# Editing a nanobody against a DUF433 protein

The target is a DUF433 domain-containing protein from Cyanophyceae.

Target sequence: MAWSLPQLRDSVLGDRPVITGTRVSVQRVAAWYKMGLNAEAIVERMGNLNLAQVYAALTYYHANRAEIEGYLSN

Starting nanobody, numbered sequentially: EVQLVESGGGLVQPGGSLRLSCAASDYISSFHAMGWYRQAPGKGREFVAAIKSNGNTHYADSVKGRFTISRDNSKNTVYLQMNSLRAEDTAVYYCAAIRGRRVITFYWGQGTQVTVSS

All structures and binding outcomes here are computed, not measured.

## CDR2 and CDR3

Problem: The starting nanobody is the template. Its His58, in CDR2, rests against target His62 and Ala63 and hydrogen-bonds to their backbone. With glutamine in its place, is binding expected to rise, fall or hold?

Solution: Likely to hold, and the template stays. Glutamine only grazes target His62 and Arg65, so the histidine's contacts seem dispensable here.

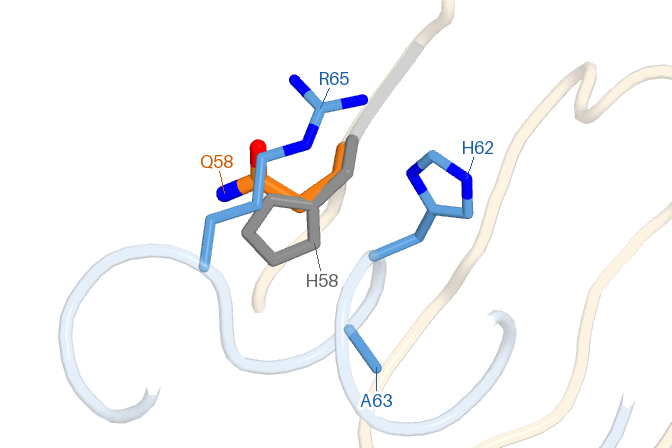
Glutamine in place of His58 near target His62, Ala63 and Arg65, with the old side chain gray, the new one orange and target residues blue. Dashes in these pictures mark polar contacts in a single prediction; the description keeps to bonds found in a majority of the models.

Problem: This mutant has arginine in place of Lys52, proline in place of Gly100 and glutamine in place of Arg102. Lys52 meets target Ala63 and hydrogen-bonds to Asn64, Gly100 grazes target Tyr60, and Arg102 forms a salt bridge with target Asp15 and hydrogen bonds with Gly14 and Val18. Are the edits tolerated?

Solution: No, predicted affinity falls, and the mutant cannot be placed reliably. Losing the salt bridge or stiffening CDR3 could contribute, but no edit is isolated.

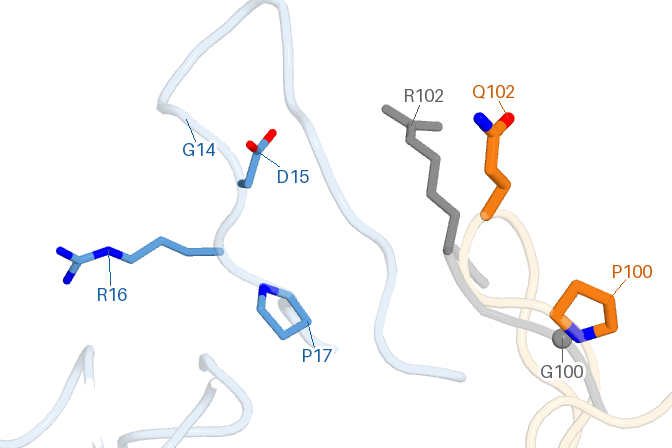
Glutamine in place of Arg102 and proline in place of Gly100, near target Gly14, Asp15 and Pro17.

Problem: Ala33, in CDR1, brushes target Ala63, while Ile98, in CDR3, lies against target Thr59 and Tyr60. Does glycine in place of Ala33, with phenylalanine in place of Ile98, damage the interface?

Solution: Yes, binding likely suffers greatly, and no dependable pose emerges. The ring may crowd the target's helix, or glycine may loosen CDR1.

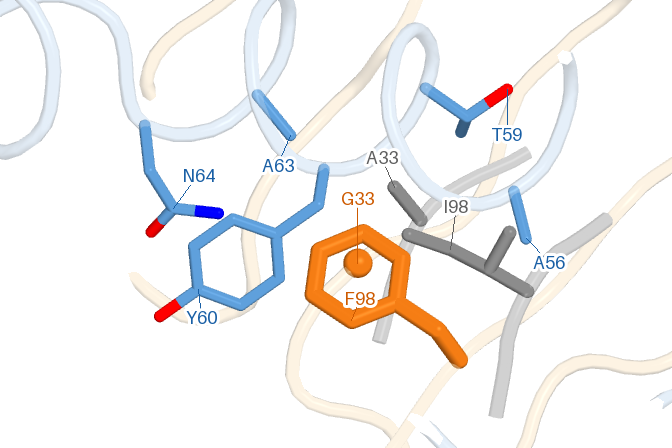
Phenylalanine in place of Ile98 and glycine in place of Ala33, near target Thr59, Tyr60 and Ala63.

## The face over the target's helix

Problem: His32, in CDR1, touches target Tyr60 and Asn64 and hydrogen-bonds to the latter. If the binder carried valine in place of His32, would predicted binding strengthen?

Solution: No, it is predicted to weaken, with an uncertain pose. Valine's side chain cannot form hydrogen bonds and probably covers the tyrosine less well than a ring.

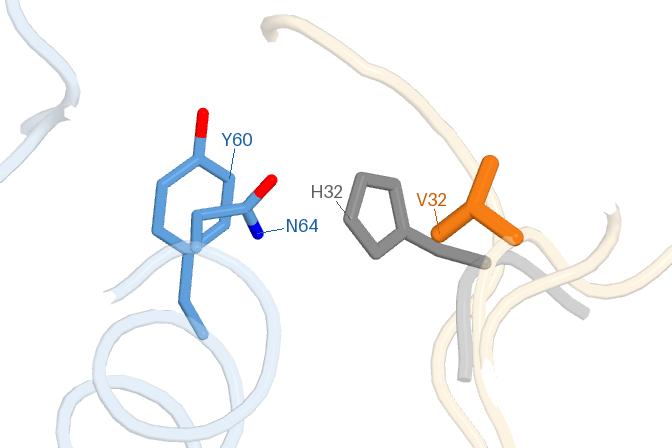
Valine in place of His32, near target Tyr60 and Asn64.

Problem: In CDR3, Gly100 grazes target Tyr60, and Phe106 covers target Tyr55, Ala56 and Thr59. Is a mutant with alanine in place of Gly100 and threonine in place of Phe106 a stronger binder?

Solution: No, it is predicted to be far weaker and finds no clear pose. Small, polar threonine probably leaves this largely nonpolar patch uncovered, though the alanine may also matter.

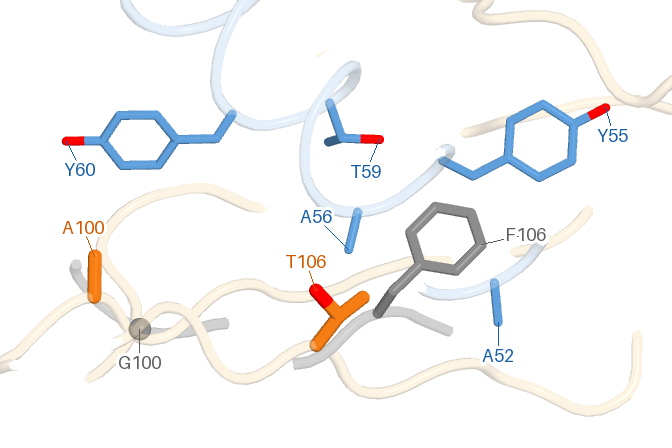
Threonine in place of Phe106 and alanine in place of Gly100, near target Tyr55, Ala56, Thr59 and Tyr60.

Problem: Take glutamine in place of Lys52, methionine in place of His58 and leucine in place of Phe106. The old residues contact the target at Ala63 and Asn64, at His62 and Ala63, and at Tyr55, Ala56 and Thr59, respectively. Should we expect binding to rise, fall or hold?

Solution: Likely to fall, with no trustworthy pose. Two rings and a charge disappear together, so the cause is unclear.

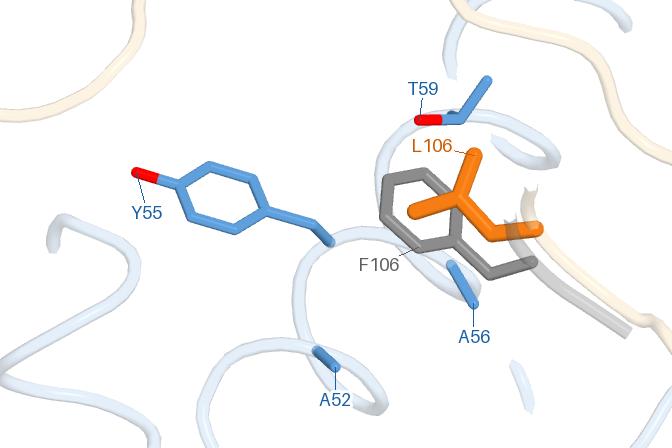
Leucine in place of Phe106, near target Tyr55, Ala56 and Thr59.

## CDR3 and its neighbors

Problem: The edits are histidine in place of Lys52, methionine in place of Ile104 and serine in place of Thr105. Lys52 contacts target Ala63 and Asn64. Ile104 touches target Pro17 and Tyr60 and pairs its backbone with Val18 and Thr20, while Thr105 skims target Thr20. Is this tolerated without loss of affinity?

Solution: Yes, and predicted affinity even improves greatly, making this the new template. The pose shifts: Met104 pairs its backbone with target Leu8 and nestles against Leu8 and Tyr60, while Ser105 hydrogen-bonds to target Gln7. His52 retains the bond to target Asn64, His58 trades target Ala63 for Arg65, and Arg102 no longer leans on target Asp15. Strand-like pairing near the target's N-terminus may explain the gain, but no single edit can take the credit.

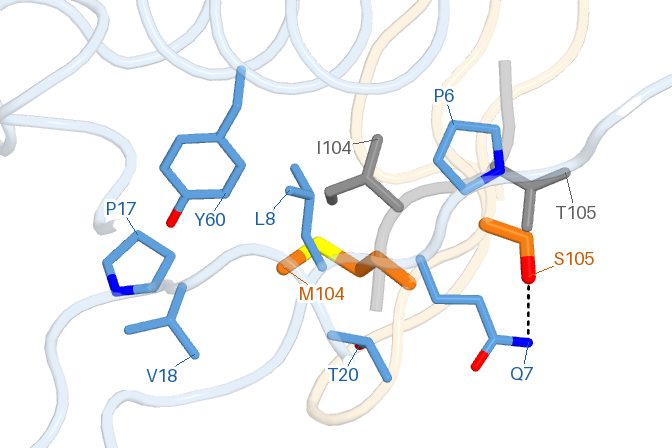
Methionine in place of Ile104 and serine in place of Thr105, near target Gln7, Leu8, Val18, Thr20 and Tyr60.

Problem: Phe106 now also touches target Pro6 and bonds to its backbone, while still covering Tyr55, Ala56 and Thr59. Does leucine in place of Phe106, alone, harm the interface?

Solution: Yes, binding likely suffers. Leucine keeps the helix contacts but loses target Pro6, and His58 loses its bond to target Arg65. The broader ring seems better at bridging the helix and the N-terminal segment.

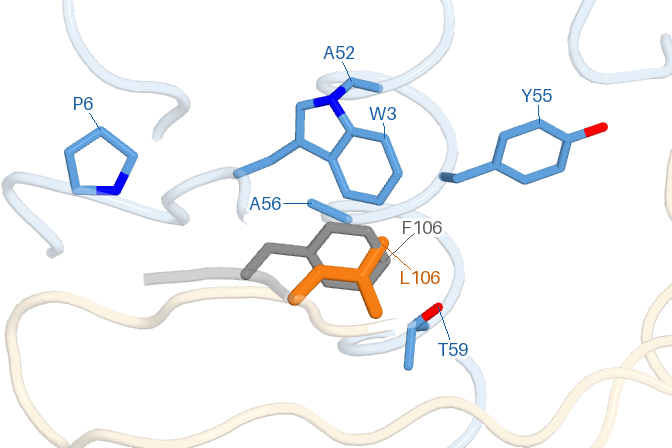
Leucine in place of Phe106, near target Pro6, Tyr55, Ala56 and Thr59.

Problem: With aspartate in place of Phe106, facing that same patch, would predicted binding get stronger?

Solution: No, it is expected to weaken sharply, and the pose is unresolved. Burying a small, charged group against this uncharged surface is probably costly.

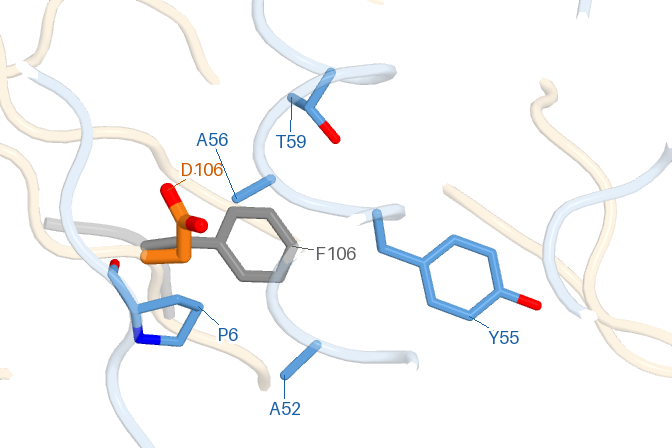
Aspartate in place of Phe106, overlaid on the template's pose near target Pro6, Tyr55, Ala56 and Thr59.

Problem: His32 contacts target Tyr60 and Asn64, and Ala50, in CDR2, sits against target His62 and Ala63. Is a mutant with glutamine in place of His32 and phenylalanine in place of Ala50 a stronger binder?

Solution: No, it is predicted to be weaker. Gln32 keeps the bond to target Asn64 but loses Tyr60, and Phe50 meets target Thr59 and Ala63. The pose shifts, separating the binder's Tyr37 and Phe106 from target Tyr55. Added bulk at position 50 may displace the binder, though the glutamine could share the blame.

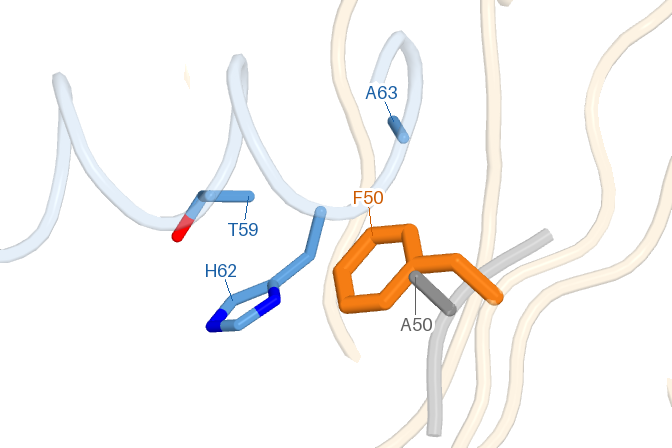
Phenylalanine in place of Ala50, near target Thr59, His62 and Ala63.

Problem: Asn54, in CDR2, has no lasting target contact, and Val103, in CDR3, only skims target Gln7, Leu8 and Arg9. With serine in place of Asn54 and leucine in place of Val103, is binding expected to rise, fall or hold?

Solution: Likely to rise, and this mutant becomes the template. The longer leucine settles against target Arg9, while Ser54 still has no steady partner. Added nonpolar contact is a plausible reason, but the edits are not tested separately.

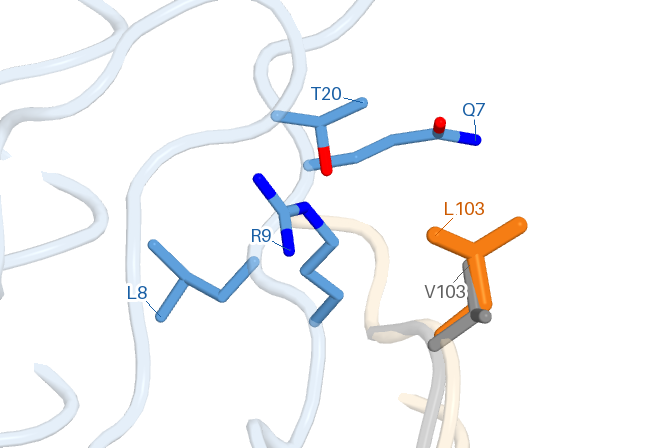
Leucine in place of Val103, near target Gln7, Leu8 and Arg9.

## Contacts around target Thr59 and Tyr60

Problem: In this template, Phe106 still spans target Pro6, Tyr55, Ala56 and Thr59. Is leucine in place of Phe106 tolerated here?

Solution: No, much of the predicted affinity is lost. Leucine holds only target Tyr55 and Ala56, and His58 again loses its bond to target Arg65. Being hydrophobic is apparently not enough without the ring's reach.

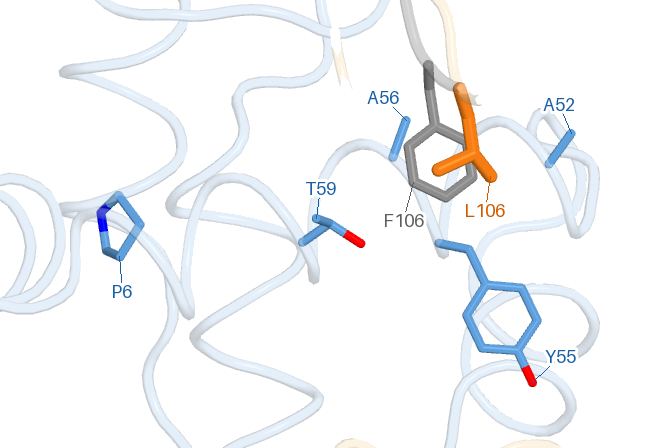
Leucine in place of Phe106, near target Pro6, Tyr55, Ala56 and Thr59.

Problem: Consider phenylalanine in place of His32, proline in place of Ala50 and aspartate in place of Ser105. His32 touches target Tyr60 and bonds to Asn64, Ala50 meets target His62 and Ala63, and Ser105 bonds to target Gln7. Do these edits damage the interface?

Solution: Yes, binding likely suffers badly, and no reliable pose is found. Phenylalanine lacks histidine's hydrogen-bonding groups, proline may distort the backbone, and aspartate adds a charge; any could contribute.

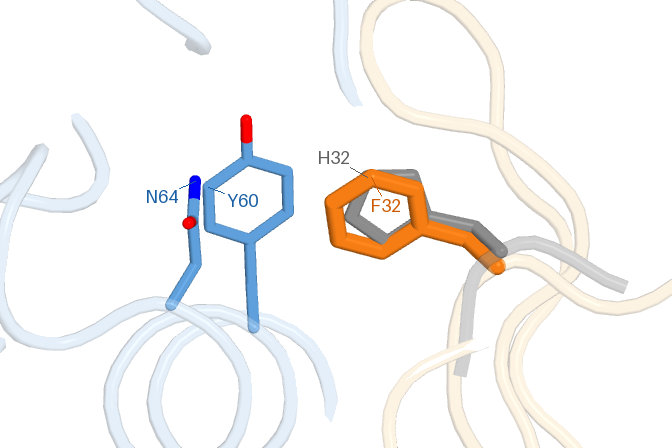
Phenylalanine in place of His32, near target Tyr60 and Asn64.

Problem: Ile98 lies against target Thr59 and Tyr60. If the binder carried leucine in place of Ile98, would predicted binding strengthen?

Solution: Yes, it is predicted to strengthen, and this becomes the template. Leucine keeps both contacts and adds target Leu8 and Ala56, although His32 rests less closely on target Asn64. Branching farther from the backbone probably lets the same volume fill this hollow better.

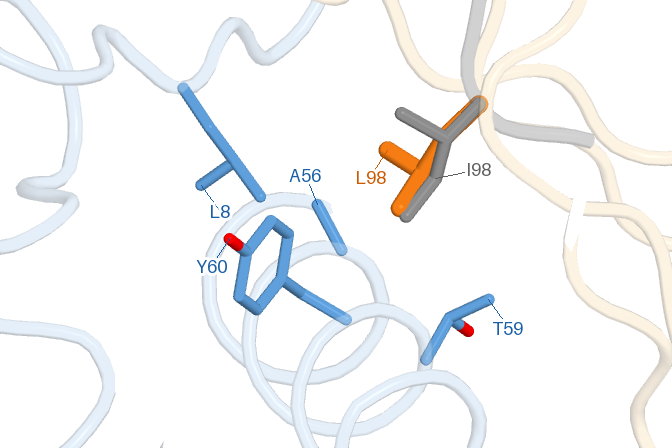
Leucine in place of Ile98, near target Leu8, Ala56, Thr59 and Tyr60.

Problem: Leu98 sits among target Leu8, Ala56, Thr59 and Tyr60. Does phenylalanine in place of Leu98 make a stronger binder?

Solution: No, it is predicted to be much weaker, with no settled pose. The hollow seems too tight for a rigid ring, consistent with the earlier mutant carrying Phe98.

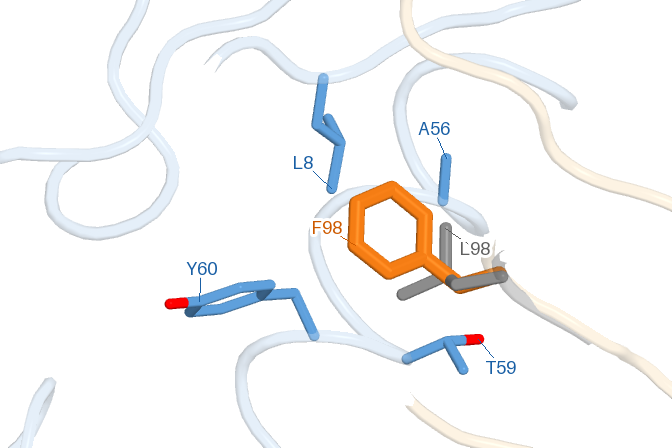
Phenylalanine in place of Leu98, overlaid on the template's pose near target Leu8, Ala56, Thr59 and Tyr60.

Problem: Arg101, in CDR3, has no steady target partner, while Phe106 covers target Tyr55, Ala56 and Thr59 and bonds to the Pro6 backbone. With methionine in place of Arg101 and glycine in place of Phe106, is binding expected to rise, fall or hold?

Solution: Likely to fall steeply, and the pose is uncertain. Removing the ring probably empties the patch, in line with the other edits at 106, though methionine's effect is unknown.

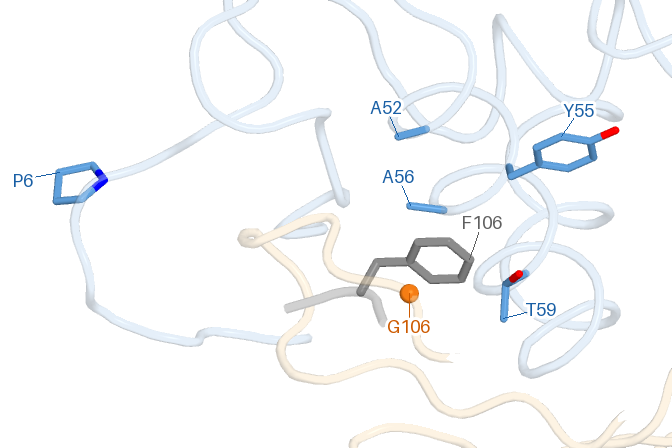
Glycine in place of Phe106, near target Pro6, Tyr55, Ala56 and Thr59.

## What this target wants

The best design carries His52, Ser54, Leu98, Leu103, Met104 and Ser105. It has a confidently modelled interface and is predicted to bind far better than the start.

Final sequence: EVQLVESGGGLVQPGGSLRLSCAASDYISSFHAMGWYRQAPGKGREFVAAIHSSGNTHYADSVKGRFTISRDNSKNTVYLQMNSLRAEDTAVYYCAALRGRRLMSFYWGQGTQVTVSS

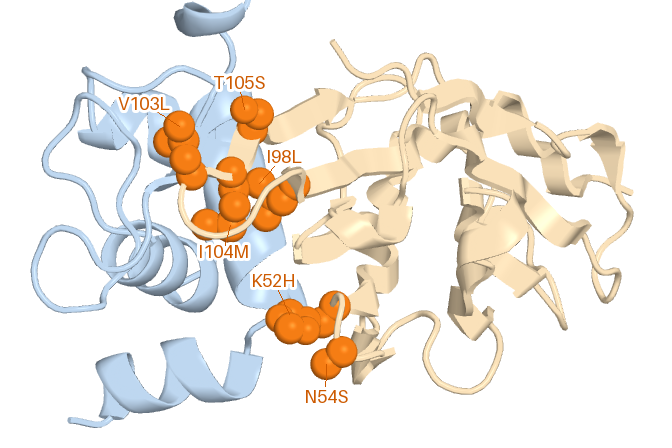
The final complex, with the target pale blue, the binder pale orange and side chains that differ from the start as orange spheres.

The predictions favor close nonpolar packing along the target's helix: a phenylalanine ring at binder position 106 over target Tyr55, Ala56 and Thr59, and leucine at 98 between target Leu8 and Tyr60. The binder's framework residues Tyr37, Arg45 and Trp108 also gather around target Tyr55, and its Phe47 meets target His62, though none is edited here.

They also favor CDR3 running along target Pro6 to Leu8, with backbone bonds from the binder's Met104 and Phe106 and a hydrogen bond from its small, polar Ser105. Leu103 arrives with a predicted gain, but its contact with target Arg9 is not prominent in the final model. At the helix's end, binder histidines 32 and 52 hydrogen-bond to target Asn64, and His58 to target Arg65.

The predictions argue against smaller or charged residues at binder position 106, phenylalanine at 98 and valine at 32. Replacing the binder's small Ala50 also looks risky, although that evidence comes only from combined edits.